The target is UPF0235 protein ENO80_14580, a bacterial protein.

Target sequence: MSQWYLKVRLTPRAGRNEVESWDGETLRVRVTAPPAEGQANKACRELLSKALDIPKSAIVLVQGAHSRDKVFRIEQGEPDIVGRFRRQ

Starting minibinder sequence: DLEALFIFLIKGNNEEEAKRRIRELIREAARSGELGEFRELRAFLNWAKDYLIAEAQKNNSPEIEELLEFLFQAFDIVDEEKERALRAAFQ

Predicted structure:
């Protein structure tokens, strides 16, 4: 169980970088970076790395490079890690 | 119904048949060049991906992971064929 898949809805050009919410299926993420040339994707990966406390190298974009609806393969941690940091 | 057939094949451990049928659907859409067929195919692939992600998180197996990687590649192929069809339509 060393990998799992995380669905993300990414909003580029937002007012701040934040993990906005989790609805049980999709993580809503906001980044200030524009969508152009993979900038938003890179910013999203960096934010996920920080939020999940996982190296960037363990966060691989596997679908949705040109879409706001993305799938990342997470090669470390467990699926419940997302629910853990969302409980506030 | 493609979704029901996909579930049937997966539950029956017929992953190779599922791959073959998806490849066939891609070839048919490419042969036709119809943008609506690409749209419908993408919708099905997206549903199939969501189904397999859920299955992998419940009961991961090498076969499910292999099929997911196949689906990720299939999205790329469909997008390439759609671009080819669009270029052909504008010539």

Every structure and binding outcome here came from computation, and none was measured.

When L68H/E69I was introduced, the predicted verdict was weaker binding than the starting design. Both mutations sat in the binder's fourth helix, where one made a hydrophobic position polar and the other made an acidic position hydrophobic. Neither the start nor the mutant settled into a reliable pose on the target, so no contact could explain the drop.

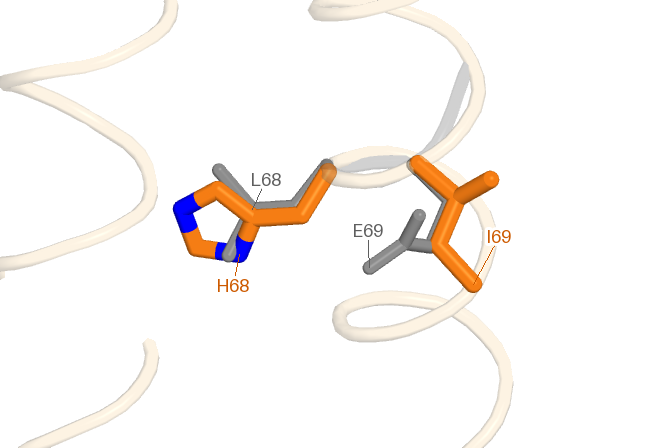
L68H/E69I with the old binder overlaid on the new pose, in the close-up colours of gray for old side chains, orange for new ones and blue for target residues, though none of the last is near enough to appear. Dashes in these pictures mark polar contacts in a single prediction; the text goes by what most predictions agree on, which may be fewer bonds.

The binder with Q57F/E69V was predicted to underperform the start. It traded an amide in the third helix for an aromatic ring, and an acid in the fourth for a small branched hydrocarbon. Such side chains can help when they find a surface to cover, but the model still could not place the binder with confidence.

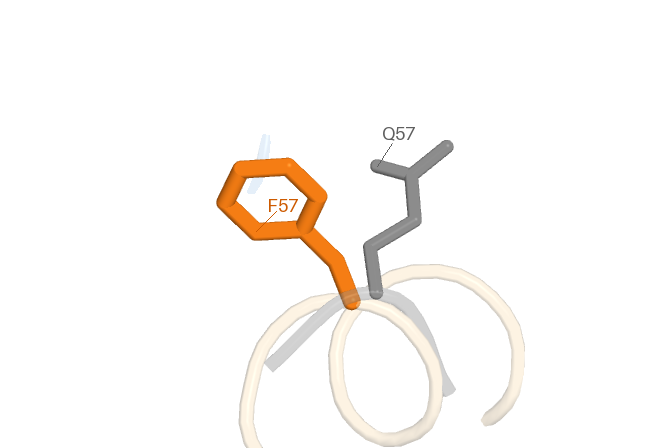
Q57F with the old binder overlaid on the new pose and no target residue within drawing range.

D50V/E69S weakened the predicted affinity. It removed a negative charge from each of the third and fourth helices, leaving a valine and a small hydroxyl. The pose remained uncertain, and the cause of the loss with it.

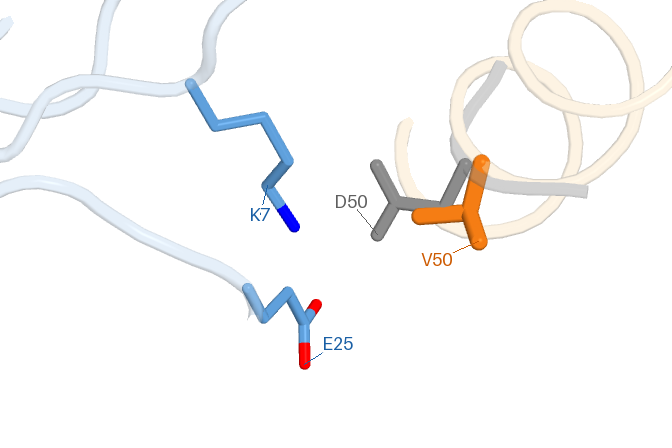
D50V beside the target's K7 and E25.

With E69G/F72I, modelled binding deteriorated relative to the start. Glycine tends to loosen a helix, and isoleucine offers less surface than the phenylalanine it replaced, so either change to the fourth helix could have been costly. Without a trustworthy pose, that was only a guess.

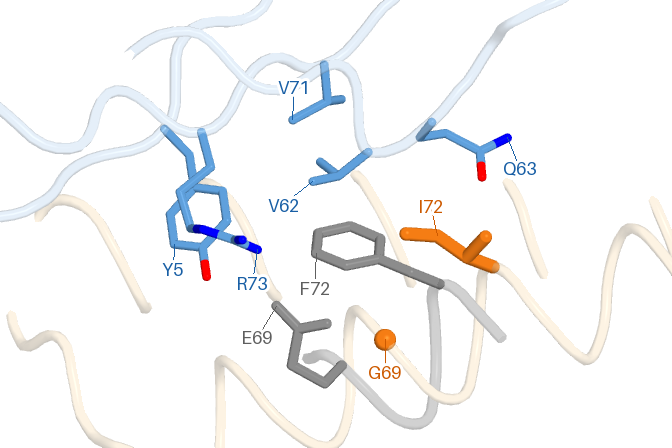
E69G/F72I with the target's Y5, V62, Q63, V71 and R73.

Once Q57K/E69K was in place, the binder was expected to hold the target more loosely. These lysines made the third and fourth helices more positive, but no dependable binding arrangement emerged to show whether charge was the problem.

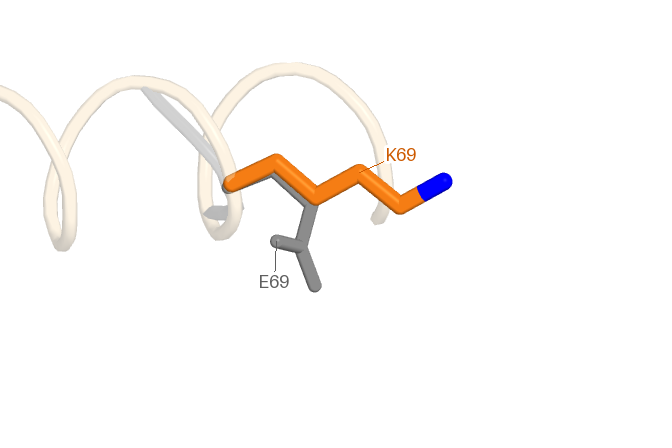
E69K with the old binder overlaid on the new pose and no target residue close enough to show.

The Q57Y/N60L/F75Q mutant was predicted to associate less readily than the start. It added a ring to the third helix and a leucine to the following loop, while exchanging a ring in the fourth helix for an amide. Its position on the target was too uncertain to interpret.

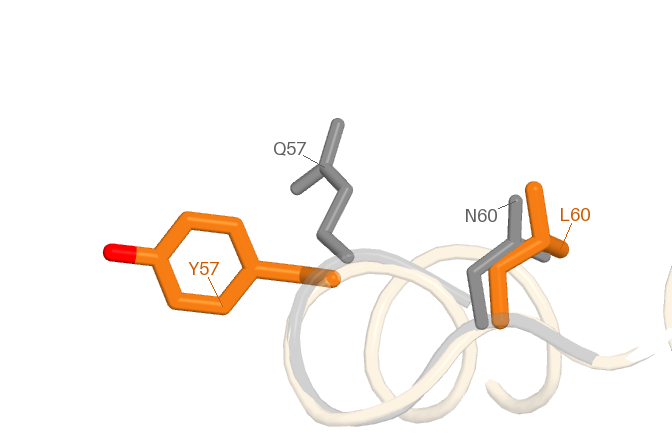
Q57Y and N60L with the old binder overlaid on the new pose and no target residue nearby.

When K49V/F72A went in, the computed result was impaired binding. Both side chains shrank, costing the third helix a positive charge and the fourth an aromatic ring. Again there were no reliable contacts to compare, and the blame could not be divided.

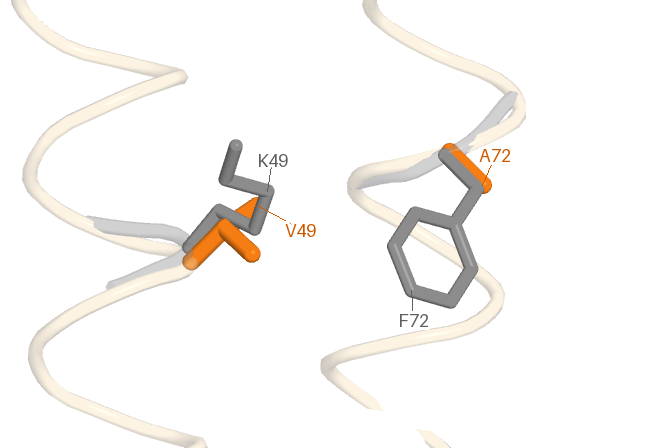
K49V/F72A with the old binder overlaid on the new pose and no target residue in range.

The binder with D50N/E65F/F75L roughly matched the start in predicted binding. It neutralized an acid in the third helix, and in the fourth it swapped another acid for a ring and trimmed a ring to leucine. The pose was still unresolved, and the starting sequence remained the best design so far.

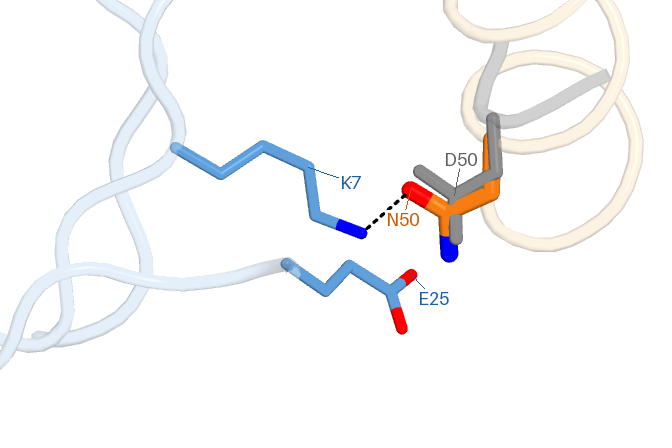
D50N beside the target's K7 and E25.

A54R/Q57N greatly improved the predicted affinity, and the binder now took a well-defined pose. Both mutations lay in the third helix. R54 formed a salt bridge with the target's E25, something alanine had neither the length nor the charge to do. N57, one methylene shorter than the original glutamine, hydrogen-bonded to the backbone of the target's Y5 and rested against its P79.

Backbone groups on a strand have little freedom to move, so an amide of the right length can register a binder precisely against them. That and the charge pair plausibly fixed the pose, although their separate shares were unknown. This mutant became the best design so far.

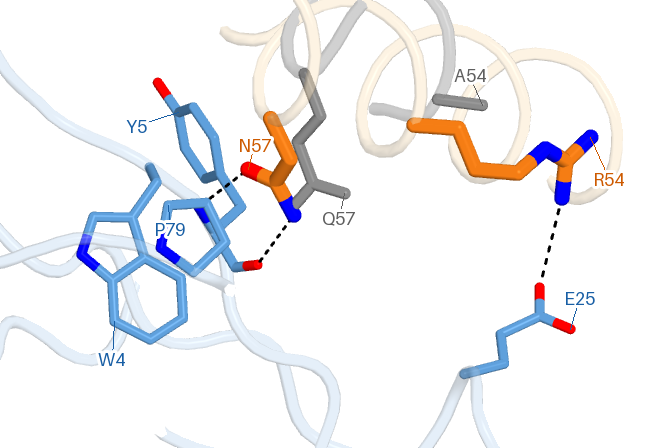
A54R/Q57N with the target's W4, Y5, E25 and P79.

With N57G/E65L/L68M, modelled binding fell far below the best design so far, and the defined pose disappeared. Glycine had no side chain to replace N57's hydrogen bond to the target's backbone. In the binder's fourth helix, E65 had touched and hydrogen-bonded to the target's Q3, a bond that a leucine side chain could not make. L68 had leaned on the target's Y5 and was replaced by a more flexible methionine. Any of these changes might have contributed.

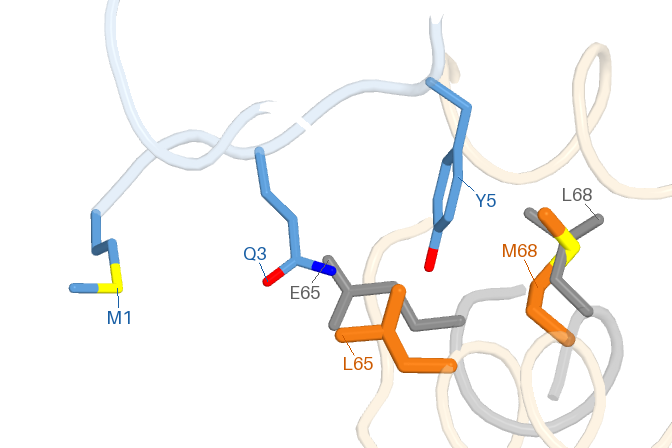
E65L and L68M with the target's M1, Q3 and Y5.

Once D50E/N57F was introduced, the binder was predicted to bind far more loosely, and it too lost its reliable pose. The binder's D50 had lain against the target's K7 and formed a salt bridge with it, while sitting close to the like-charged E25 on the target. Glutamate kept that charge on a longer arm. Phenylalanine at 57 added bulk and gave up the amide that had bonded to the target's backbone, a plausible cause of the loss, though not one tested alone.

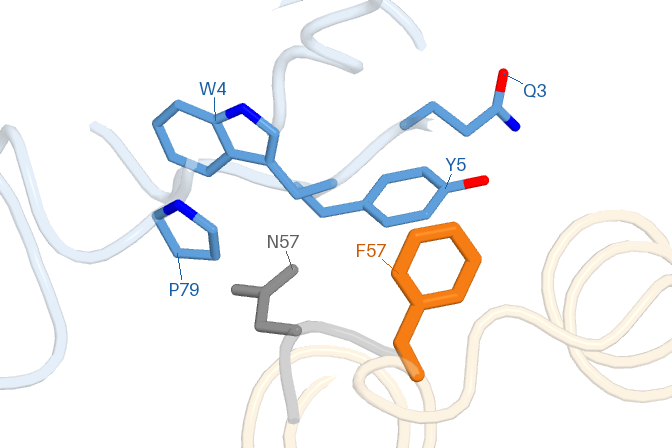
N57F overlaid on the earlier design's pose, with the target's Q3, W4, Y5 and P79.

The R21E/D50S mutant was predicted to associate more readily than the best design so far. Position 21, in the binder's second helix, had no consistent contact with the target before or after its charge was reversed. At position 50, serine gave up the salt bridge but hydrogen-bonded to both K7 and E25 on the target. A hydroxyl can both donate and accept hydrogen bonds, so it probably suited this mixed-charge patch better than an acid that attracted one neighbour and repelled the other.

Elsewhere, the binder's K49 gained a hydrogen bond to the target's Q63, and N57 came to rest on the target's W4. The contacts pointed to D50S, but an indirect effect of R21E could not be excluded. Both mutations were carried forward.

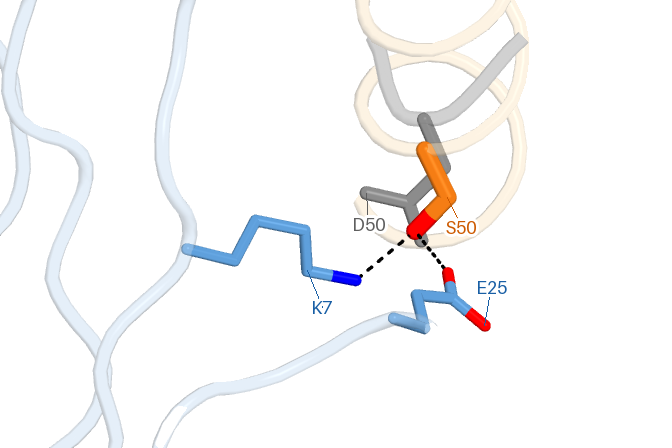
D50S with the target's K7 and E25.

When N57A/L68I was added, the verdict was much weaker predicted binding, with no dependable pose. Alanine suits a helix, but it could not reproduce N57's hydrogen bond to the backbone of the target's Y5, and it offered less surface to the target's W4 and P79. Isoleucine kept position 68 hydrophobic while changing the shape presented to Y5. Chemically, losing the amide was the more drastic change.

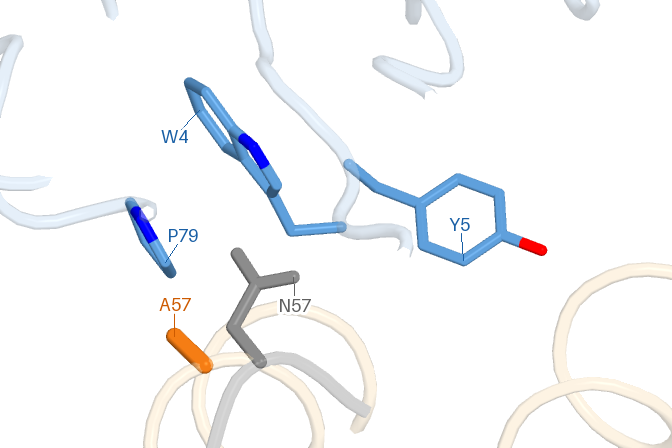
N57A with the target's W4, Y5 and P79.

The binder with E65G/F72E was predicted to fall far short of the best design so far, and could no longer be placed reliably. Its E65 had been hydrogen-bonding to the target's Q3 and Y5 and lying against the tyrosine, all of which glycine gave up. Its F72 had covered a largely hydrophobic patch formed by the target's Y5, V62, Q63 and V71. A carboxylate is costly to bury on such a surface, so both mutations probably undermined the fourth helix's hold.

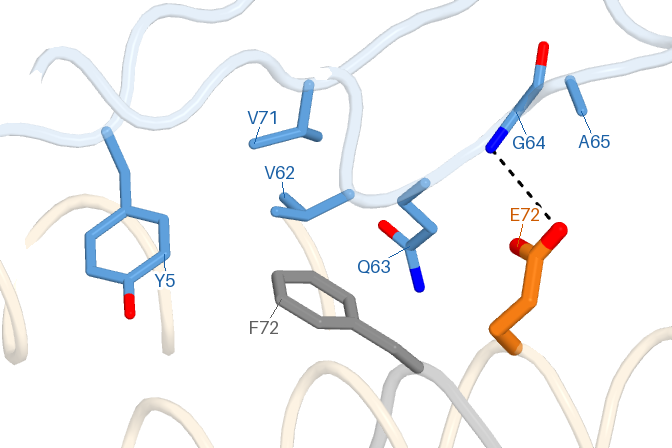
F72E with the target's Y5, V62, Q63, G64, A65 and V71.

K49N/N57W/N60T sharply weakened the predicted affinity and left the pose uncertain. The binder's K49 had bonded to the target's Q63 and lain against its V71, a span that asparagine might not cover. N60, in a binder loop, had only grazed the target's Q3. Tryptophan put a large ring system where the compact N57 had fitted. Small and large replacements for N57 had now each accompanied a lost pose, suggesting that its particular shape and amide mattered, although other mutations were always present.

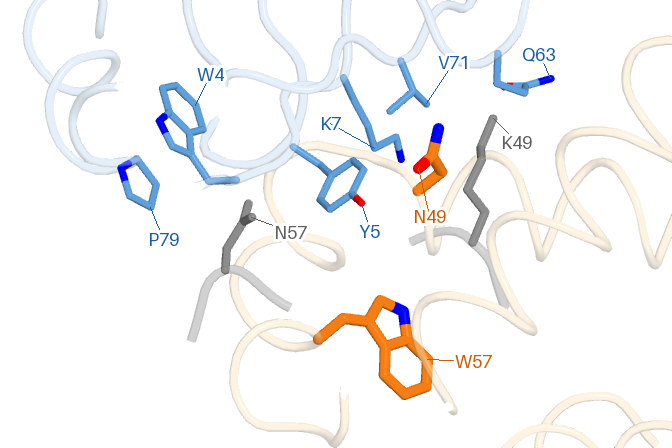
K49N and N57W overlaid on the earlier design's pose, with the target's W4, Y5, K7, Q63, V71 and P79.

With A56V/L68I, modelled binding deteriorated, though the pose survived. Both binder positions, one in the third helix and one in the fourth, touched the target's Y5 before and after. However, the binder's E65 lost its hydrogen bond and packing with that tyrosine, and its E69 formed a hydrogen bond there instead. Valine and isoleucine branch close to the backbone, and may have crowded a snug site. Since L68I was compatible with a defined pose here, N57A looked the likelier cause of the earlier N57A/L68I collapse.

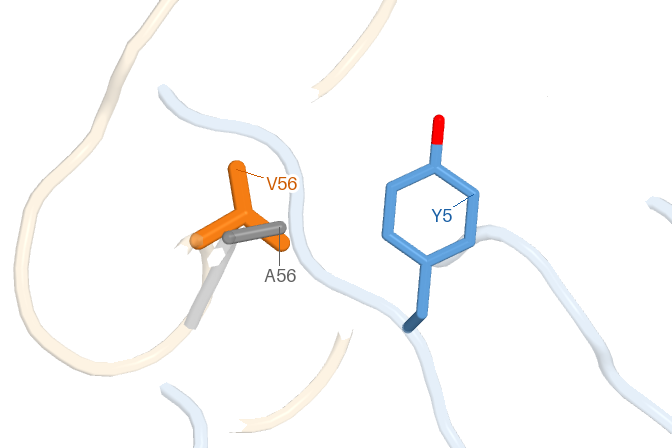
A56V beside the target's Y5.

Once A56I/E65Y/F75Q was made, the binder was expected to bind much more loosely. I56 still touched the target's Y5. The binder's Y65 lay against the target's Q3 and Y5 and bonded to the backbone of Q3, but lacked the glutamate's hydrogen bond to Y5. Q75 pressed against the target's Q63, which F75 had only brushed. The binder's K49 and the backbone of its F72 also made new contacts with Q63, while K49 left the target's V71. The contacts did not readily explain so large a loss, although extra bulk around Y5 was again a suspect.

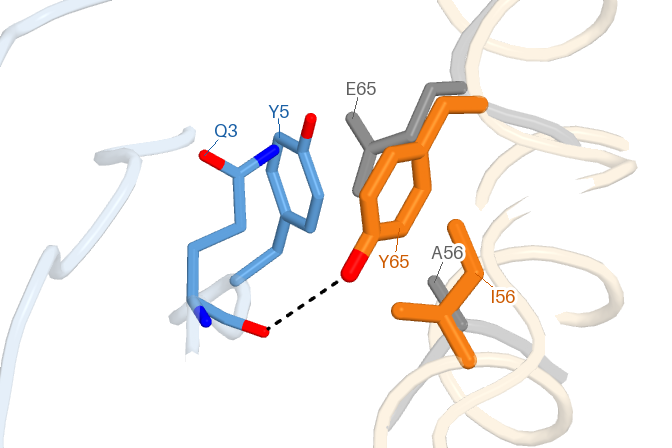
A56I and E65Y with the target's Q3 and Y5.

The E15A/K49V/F75L mutant was predicted to associate more readily than the best design so far, and replaced it. Position 15, in the binder's second helix, had no lasting target contact as either residue. V49 gave up the lysine's hydrogen bond to the target's Q63 and only skimmed its V71, while L75 settled against Q63 more fully than phenylalanine had.

New polar contacts appeared elsewhere. The binder's D76 hydrogen-bonded to the target's Q63, and its R42 gained a hydrogen bond to the target's S67 and a salt bridge with the target's D69. The smaller side chains may have let this end of the interface sit closer, but no mutation could be credited alone. K49V and F75L had each appeared in mutants that failed to improve on the start, so their value may depend on the surrounding sequence and an established pose.

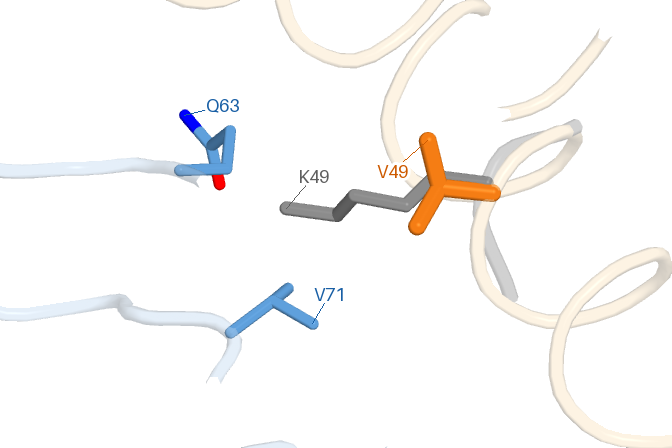
K49V with the target's Q63 and V71.

That mutant was the best design overall, carrying E15A/R21E/K49V/D50S/A54R/Q57N/F75L. It had a confidently modelled interface and was predicted to bind far better than the start.

Final sequence: DLEALFIFLIKGNNAEEAKREIRELIREAARSGELGEFRELRAFLNWAVSYLIREANKNNSPEIEELLEFLFQALDIVDEEKERALRAAFQ

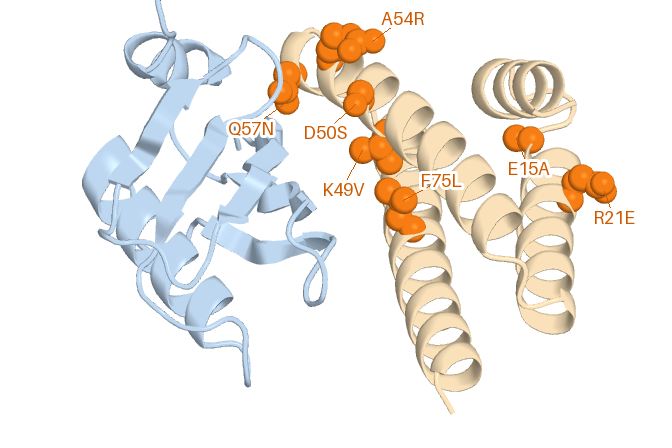
The whole final complex, with the target in pale blue, the binder in pale orange and the side chains that differ from the start as orange spheres.

For this target, the predictions favored a pair of binder helices laid against its strands and fitted closely around its Y5. On the third helix, they favored asparagine at 57 to bond with the backbone of Y5 and touch the target's W4 and P79. They also favored a long positive side chain at 54 for the target's E25, and a small neutral hydroxyl at 50 between its K7 and E25. The binder's I53 supplied hydrophobic contact with the target's Y5, K7 and V71, and its R42 reached the target's S67 and D69, though neither position was varied.

Around the target's Y5, the preferred binder residues were a small alanine at 56, a leucine at 68 and a glutamate at 65 that also bonded to the target's Q3. Farther along the fourth helix, the favored design kept an aromatic ring at 72 over the target's V62 and V71, with leucine at 75 and aspartate at 76 meeting the target's Q63. The changes to avoid, with the caution that all were tested in combinations, were replacing N57, enlarging A56, giving up E65 or L68, putting a charged or smaller side chain at 72, and placing an acid at 50 beside the target's E25.